Computed sequence changes in a minibinder against a bacterial DUF5615 domain-containing protein

Target, DUF5615 domain-containing protein: MASMSDFIVYLDECLDSDKLIALLKREGWAVISPRDVGTLGRSDANHLEFCAQHGYSLLTADPDDFLALHRQWQAQGRKHSGILAVYAERDLSKNMSDHDIVQAIKKLLASGVPIADQFIVLNHWR
Starting minibinder, 85 residues: MKNYSKEEFKKDFLLLASYFNKLIDFLEAGEDDAAREEYKLFVDAYKKLKKKYEGSEFEEAVELMYENGMTMLYAFRRILKRKRQ

Predicted complex (target, then binder):
């Protein structure tokens, strides 16, 4: 029953794939795709604003742009529901797979670390 | 045995995050001496949390959030370089 989780993840456009969506949904989480809600092609700022308005945690593989936005929002006193960042690894064999992303989110959610208003590097959570 | 609530851990985490955020504020403002001092406060706060939560269910989370801060700091310095060019 999905009501045990109030975690709702919004995928950036680069992560908006059927495979990742299916893996995330198997955990019982609501998954929001830009394709489905009409936000495809919007700016990073617009994506973050949309997420904050709806209580969505934003999952991104373009983390530096969202880190810059996170800092701008902090300076303005604006709040969001969390940014979950996936950094490309210098060693390609260490890049996070879809499975790694899901497992990192599971571990994060179980940890007690607050997600609201945070920029979290998922690479450390696998 | 050390038993802490998730609410207590959340408060401690947010306090640590406040030191980190102030460090980044000083770096953005170009206040290098203040940033250096705030970095020391951040590291001291981390060490206190590490000791407090050693052996608890939150022990690993403390370490992962410290690593999170280090990655953010590195990425933030990269962002600042781009703005100054």
């Amino acid at each position: 029953m999905a009501s045990m989780s109030d975690f709702i993840v919004y995928l950036d456009e680069c992560l908006d794939s059927d495979k990742l969506i299916a893996l995330l949904k198997r955990e019982g989480w609501a998954v929001i795709s830009p394709r489905d809600v009409g936000t495809l092609g919007r700016s990073d700022a617009n994506h973050l604003e949309f997420c904050a308005q709806h209580g969505y945690s934003l999952l991104t593989a373009d983390p530096d742009d969202f880190l810059a936005l996170h800092r701008q929002w902090q300076a303005q006193g604006r709040k969001h529901s969390g940014i979950l960042a996936v950094y490309a690894e210098r060693d390609l064999s260490k890049n996070m797979s879809d499975h790694d992303i899901v497992q990192a989110i599971k571990k994060l959610l179980a940890s007690g670390v607050p997600i609201a208003d945070q920029f979290i590097v998922l690479n450390h959570w696998r | 045995m050390k038993n802490y609530s998730k609410e207590e851990f959340k408060k401690d985490f947010l306090l640590l995050a406040s030191y980190f955020n102030k460090l980044i504020d000083f770096l953005e403002a170009g206040e290098d001496d203040a940033a250096r001092e705030e970095y020391k406060l951040f590291v001291d706060a981390y060490k206190k949390l590490k000791k407090k939560y050693e052996g608890s269910e939150f022990e690993e989370a403390v370490e992962l959030m410290y690593e999170n801060g280090m990655t953010m700091l590195y990425a933030f310095r990269r962002i600042l370089k781009r703005k100054r060019q």

The effects reported here are what a structure prediction model leads one to expect, and real binding may differ.

The site on the target combined several kinds of surface. Helical residues D64, L67, A68, R71 and Q74 offered both charge and grease, as did K107, A110 and S111. A loop ran through G112, V113 and P114, the strand residues Q118, F119, I120 and V121 lay alongside, and H124 and W125 formed a further helical patch. Y87 projected from another loop.

The starting binder met this surface with its first and third helices. On the first, F9 and F13 packed against the G112–P114 loop, while D25 and E28 formed salt bridges with target R71. On the third, E60 paired with target K107, L64 lay against H124 and W125, and the N68 side chain hydrogen-bonded to the backbone of F119 and V121. Farther along, R78 and R82 formed salt bridges with target D64. Each mutant below was compared with the working design, meaning the best sequence at that point.

The first mutant carried E67L. E67, on the third helix, packed on target H124 and hydrogen-bonded to it through its own backbone. The mutant was predicted to bind more tightly, by a clear margin, and L67 entered the working design. Leucine kept both contacts, so the contact pattern does not itself explain the gain; removal of a negative charge that had no basic partner in the model may have contributed.

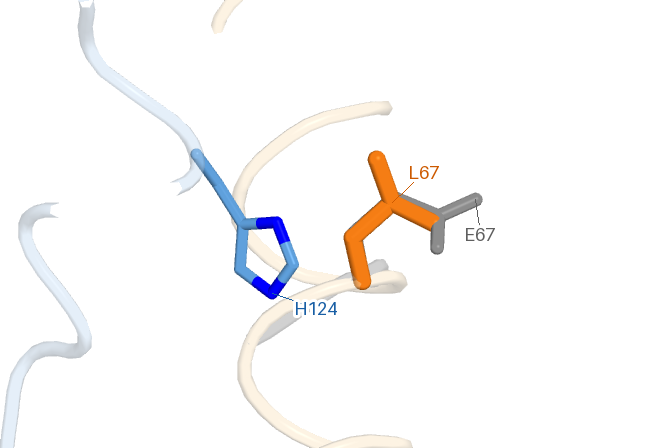
Close-up of E67L beside target H124, with the old side chain in gray, the new one in orange and the target residue in blue. Throughout, dashed lines are the polar contacts of just the one model drawn; the description keeps to bonds found in a majority of the models.

The next mutant was L64I, also on the third helix, where L64 packed on target H124 and W125. Predicted affinity was essentially unchanged, and L64 was kept. I64 touched the same two residues, probably because the two side chains are similar in size and equally nonpolar.

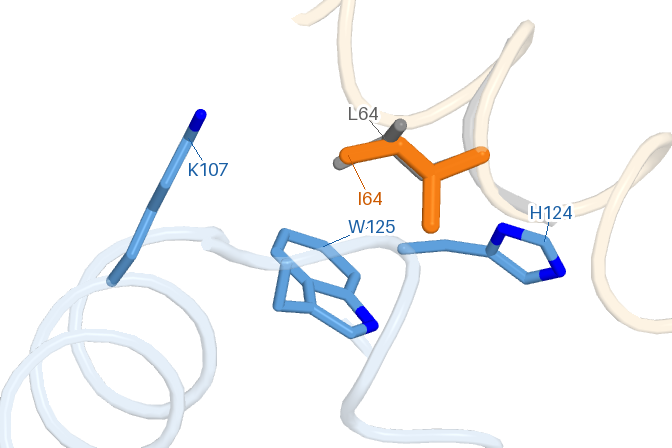
Close-up of L64I with target residues K107, H124 and W125.

I24Q + L64M + L67A changed three contact positions together. I24, on the first helix, packed on target R71; L64 covered H124 and W125; L67 packed on H124 and held its backbone hydrogen bond. In silico the mutant performed about as well as the working design, which stayed as it was. All three new residues retained the contacts of their predecessors, although neighboring M65 no longer packed on target V113. The preserved contacts are consistent with the small net effect, but offsetting contributions cannot be excluded.

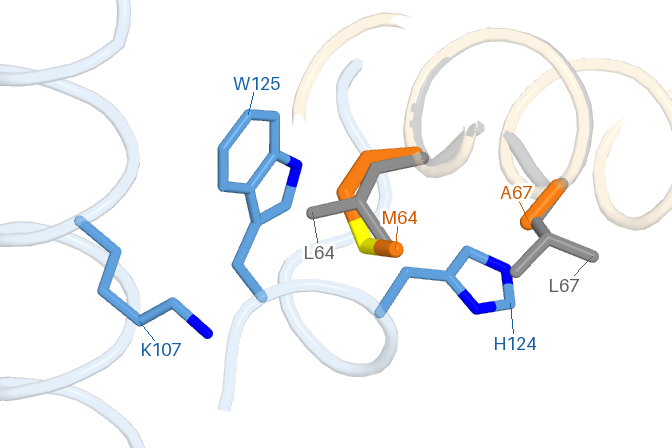
Close-up of L64M and L67A with target residues K107, H124 and W125.

E60K + M72Q + A75K altered three positions on the third helix. E60 formed the salt bridge with target K107, M72 packed on F119, and A75 made only marginal contact with D64, L67 and Y87. This mutant was expected to be a much weaker binder, and none of its replacements was retained. Q72 gained hydrogen bonds to R71 and to the backbone of F119, and also packed on L67, but K60 and K75 had no steady partner. The salt bridges from binder D25 and E28 to target R71 disappeared, as did the packing of F76 there. Placing a positive charge at position 60, near target K107, was a likely liability, though the shares of the three replacements cannot be separated.

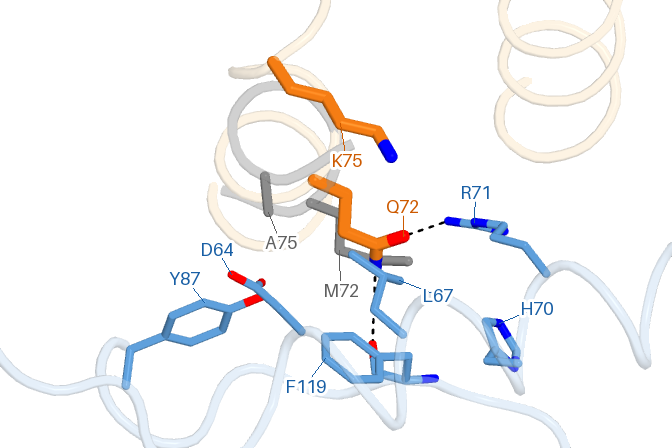
Close-up of M72Q and A75K with target residues D64, L67, H70, R71, Y87 and F119.

N21Q + N68G + A75F spanned both binding helices. N21 hydrogen-bonded to target Q74, N68 anchored the backbone of F119 and V121 while packing on I120 and V121, and A75 sat lightly against D64, L67 and Y87. Predicted binding was sharply reduced, leaving the working design in place. The model could not place this mutant reliably on the target, so its new contacts cannot be read. Glycine has no side chain with which to replace the hydrogen bonds of N68, which may be part of the loss.

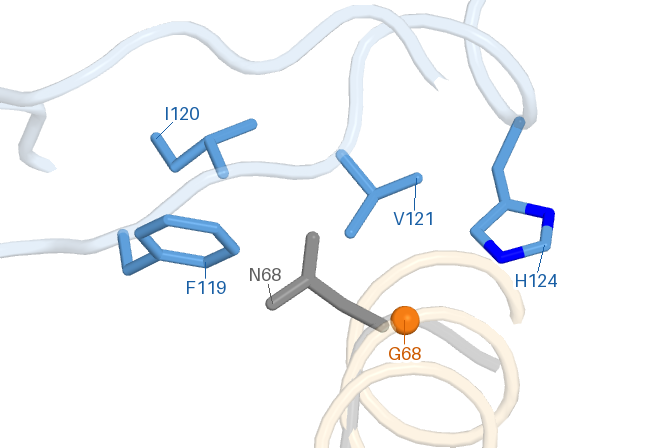
Close-up of N68G, with the mutant laid onto the earlier design's pose, and target residues F119, I120, V121 and H124.

A75S then tested a small polar residue at that lightly contacting position on the third helix. The mutant was predicted to bind about as well as the working design, and A75 remained. S75 hydrogen-bonded to target Y87 and packed on it. Serine's hydroxyl group accounts for the new polar contact, but the contact brought no clear predicted benefit by itself.

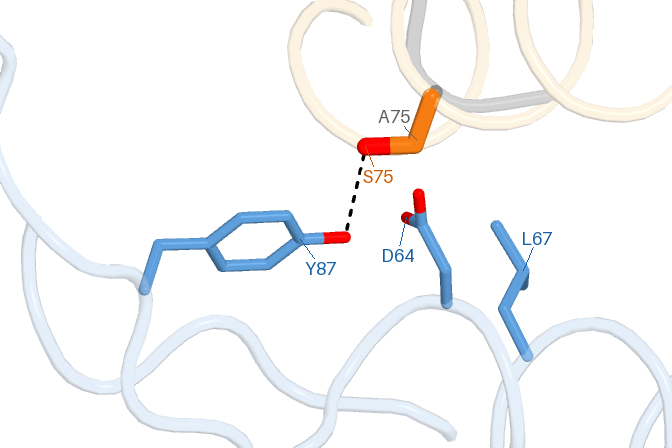
Close-up of A75S with target residues D64, L67 and Y87.

L67Y + R78Y + R82H changed the lower-contact side of the third helix along with its charged end. L67 packed on target H124, R78 formed a salt bridge with D64, and R82 made slight contact with the same aspartate. The mutant underperformed the working design by a wide margin in silico and was not carried forward. Again no reliable placement was obtained, so the new contacts remain unknown. Loss of arginine's positive charge near D64 is a plausible contributor, but the larger aromatic residue at position 67 cannot be ruled out.

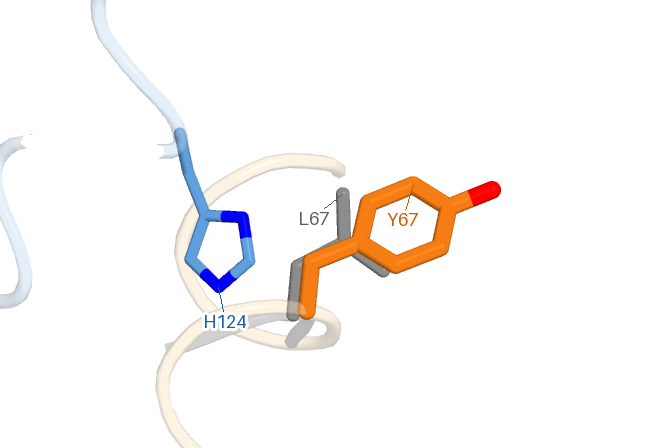
Close-up of L67Y, with the mutant laid onto the earlier design's pose, and target residue H124.

F76W exchanged one aromatic residue for a larger one on the third helix, where F76 packed on target R71. Predicted affinity was much the same, and F76 stayed. W76 made only slight contact with L67 and no longer packed on R71. The contacts do not explain why this shift left the prediction nearly level.

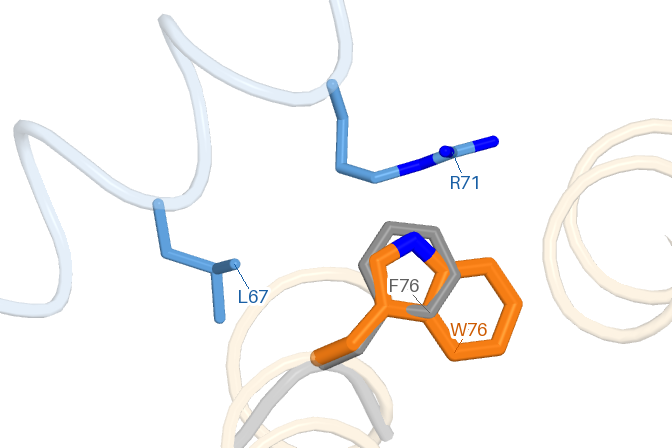
Close-up of F76W with target residues L67 and R71.

L41V fell on the second helix, where L41 had no steady contact with the target. The mutant was expected to be neither a stronger nor a weaker binder to any clear degree, and L41 was retained. V41 also stayed clear of the target, while binder I79 gained packing on A68. A modest change between nonpolar residues away from the interface would be expected to matter little.

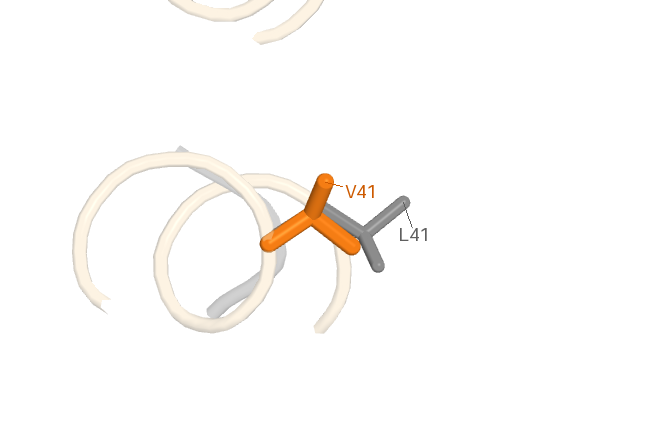
Close-up of L41V, with no target residue near enough to be drawn.

L67M returned to the position beside target H124, where leucine packed and its backbone hydrogen-bonded. Predicted binding was effectively unchanged, so L67 remained. M67 kept both interactions, in line with its similar size and nonpolar character.

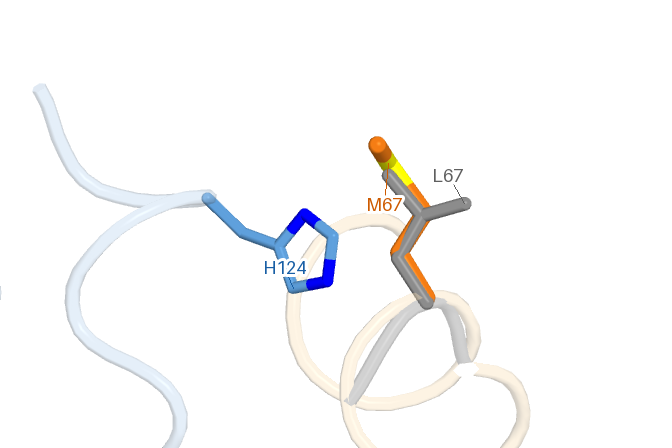
Close-up of L67M with target residue H124.

F9W + I24K + F76Q changed two sites on the first helix and one on the third. F9 packed on target G112 and V113, while I24 and F76 both lay against R71. Predicted affinity was far lower, and the working design did not change. W9 kept its loop packing and added hydrogen bonds to the backbone of S111 and G112, but K6 lost its packing on G112. K24 brought a positive charge close to positively charged R71, and Q76 touched L67 and R71 only lightly. Charge repulsion at position 24 is a reasonable suspect, although the combination does not isolate it.

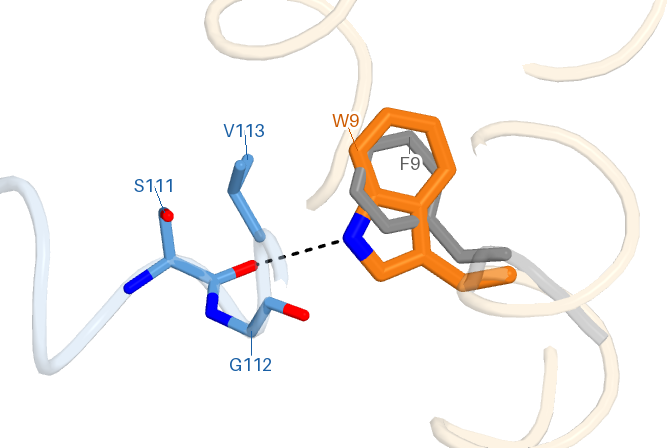
Close-up of F9W with target residues S111, G112 and V113.

K6S + F13Y + I79P also drew on both helices. K6 packed on target G112, F13 on V113, P114 and Q118, and I79 on D64 and L67. The mutant was predicted to bind much more weakly, and all three original residues were kept. S6 barely reached G112, Y13 lost its contact with Q118, and P79 had no steady contact. M72 gained packing on L67, but M65 lost V113. Proline is poorly suited to the interior of a helix, so I79P may have disturbed the third helix; the separate contributions remain unresolved.

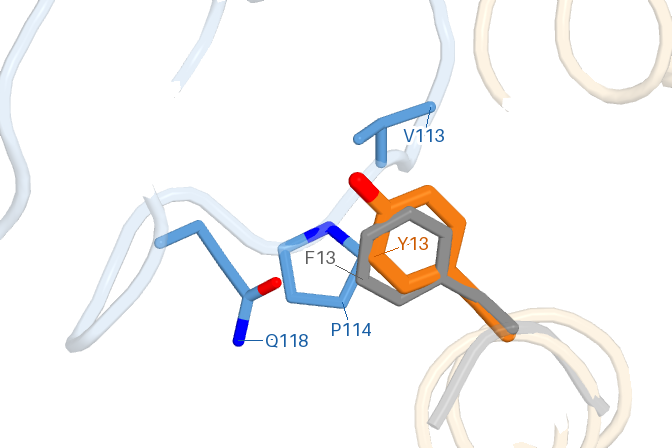
Close-up of F13Y with target residues V113, P114 and Q118.

L67I placed a branched nonpolar residue where L67 had packed on target H124 and made its backbone hydrogen bond. It was expected to be a weaker binder, by a plain margin, and was set aside. I67 still packed on H124, but the hydrogen bond was gone. That loss is the likeliest explanation, since the packing survived.

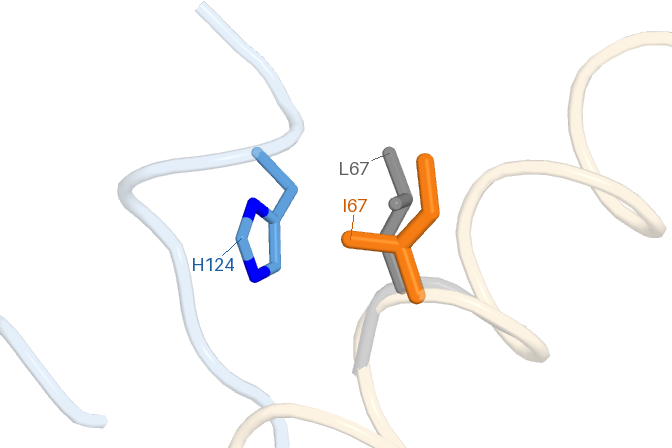
Close-up of L67I with target residue H124.

A61L enlarged a third-helix side chain that had only grazed target S111, V113 and W125. Despite the added nonpolar surface, the mutant was predicted to bind far more weakly, and A61 was kept. L61 packed on all three residues, while K6 lost its packing on G112 and F9 lost its packing on both G112 and V113. The bulkier side chain probably took up room needed for the first helix to sit against the loop.

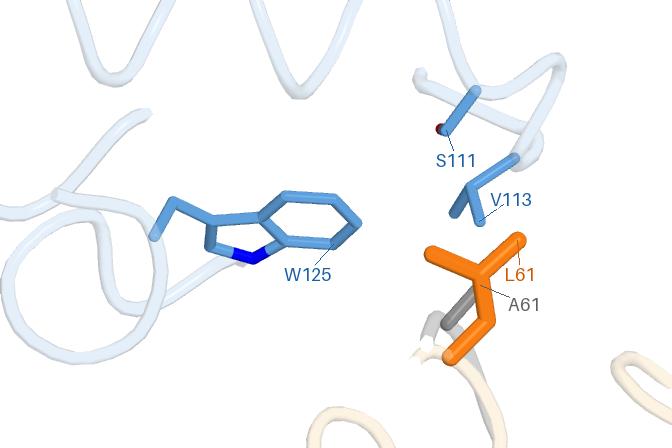
Close-up of A61L with target residues S111, V113 and W125.

I24L + A75S + F76W combined a first-helix replacement with two on the third. I24 and F76 packed on target R71, and A75 made marginal contact with D64, L67 and Y87. The mutant outperformed the working design in silico by a clear margin, and all three replacements were carried forward alongside L67. L24 kept its packing on R71, S75 hydrogen-bonded to D64 and Y87, and W76 packed on both L67 and R71. R82 also formed a salt bridge with D64. A75S and F76W had each been nearly neutral alone, so the gain may come from I24L, which was not tested separately, or from the replacements acting together.

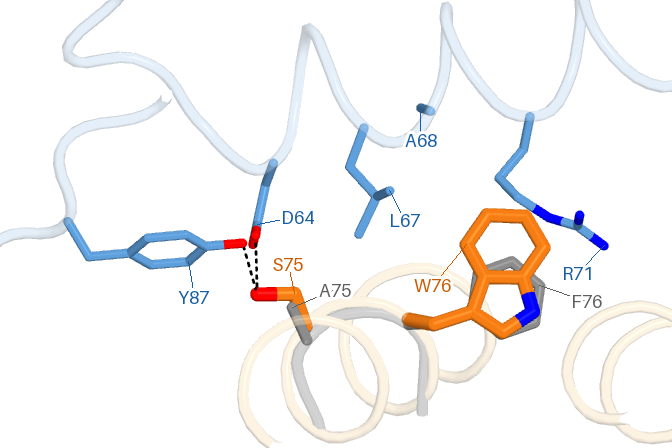
Close-up of A75S and F76W with target residues D64, L67, A68, R71 and Y87.

F13M was made in this updated working design, where F13 packed on target V113, P114 and Q118. Predicted binding stayed at about the same level, and F13 was retained. M13 held only P114, but K10 gained packing on G112, L14 on P114, and M65 on I120. These nonpolar contacts may have compensated for those lost.

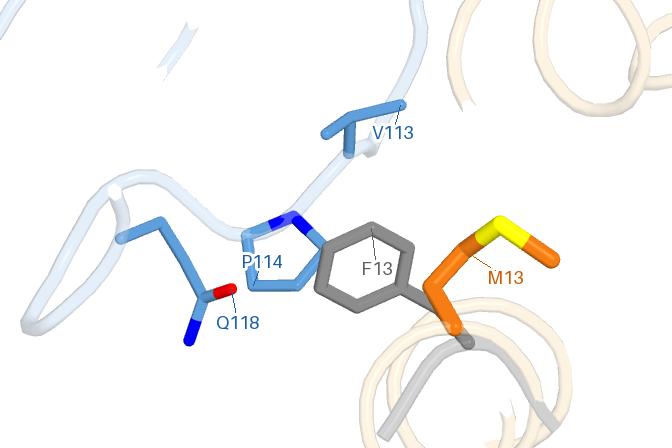
Close-up of F13M with target residues V113, P114 and Q118.

L67S put a small polar residue beside target H124, again in place of a leucine with both packing and a backbone hydrogen bond. The mutant was predicted to be roughly equal to the working design, which therefore stood. S67 preserved both contacts, suggesting that a large nonpolar side chain is not essential here.

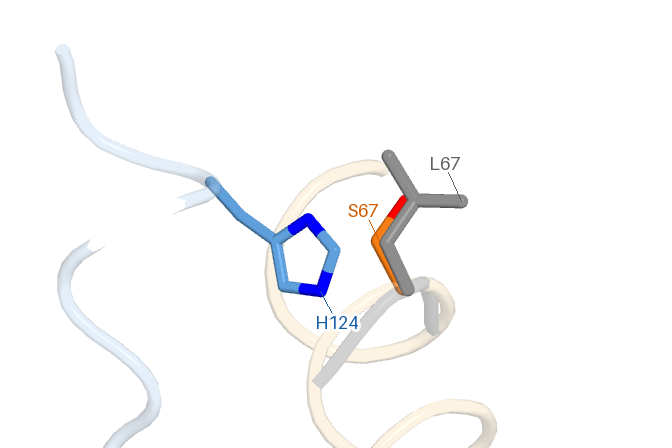
Close-up of L67S with target residue H124.

The best design overall carried I24L + E67L + A75S + F76W relative to the starting binder: MKNYSKEEFKKDFLLLASYFNKLLDFLEAGEDDAAREEYKLFVDAYKKLKKKYEGSEFEEAVELMYLNGMTMLYSWRRILKRKRQ

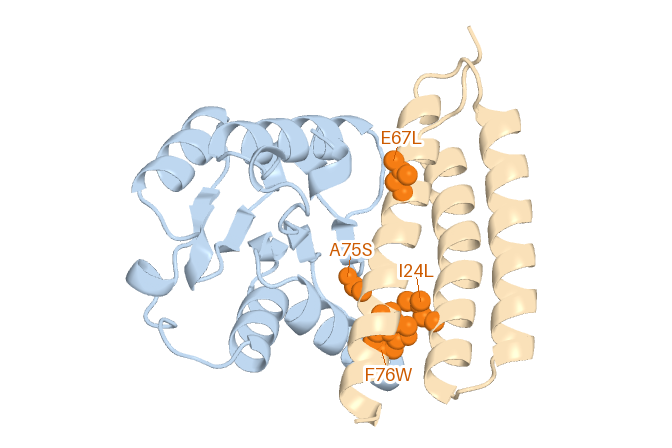
The whole final complex, with the target in pale blue, the binder in pale orange and the side chains that differ from the start shown as orange spheres.

This design was predicted to bind far more tightly than the starting one, with a confidently modelled interface. Whether it binds in reality is unknown.

Taken together, the predictions favor a binder that presents two helices to this target. On the first, F9 and F13 supply nonpolar packing for the G112–P114 loop, and methionine was tolerated at position 13. Near target R71, they favor an acidic residue at position 25 and a nonpolar one at 24; glutamine at 24 was tolerated in a combination, whereas lysine appeared in a much weaker one.

On the third helix, the model favors an acid at 60 to meet K107, a small residue at 61 to leave room for the first helix, and a nonpolar residue at 64 for H124 and W125. N68 is best kept for its hydrogen bonds to the strand backbone, though its loss was tested only in company. Position 67 accepted leucine, methionine or serine, and alanine within a combination; isoleucine, which lost the backbone hydrogen bond, is better avoided. Serine at 75 and tryptophan at 76 belonged to the favored combination, but neither helped clearly alone. Toward the end of the helix, arginines at 78 and 82 suit acidic D64, and a nonpolar residue at 79 suits L67 and A68. The main cautions are positive charge near R71 or K107, extra bulk at 61, and proline within the binding helix, with the charge and proline warnings resting on combined replacements.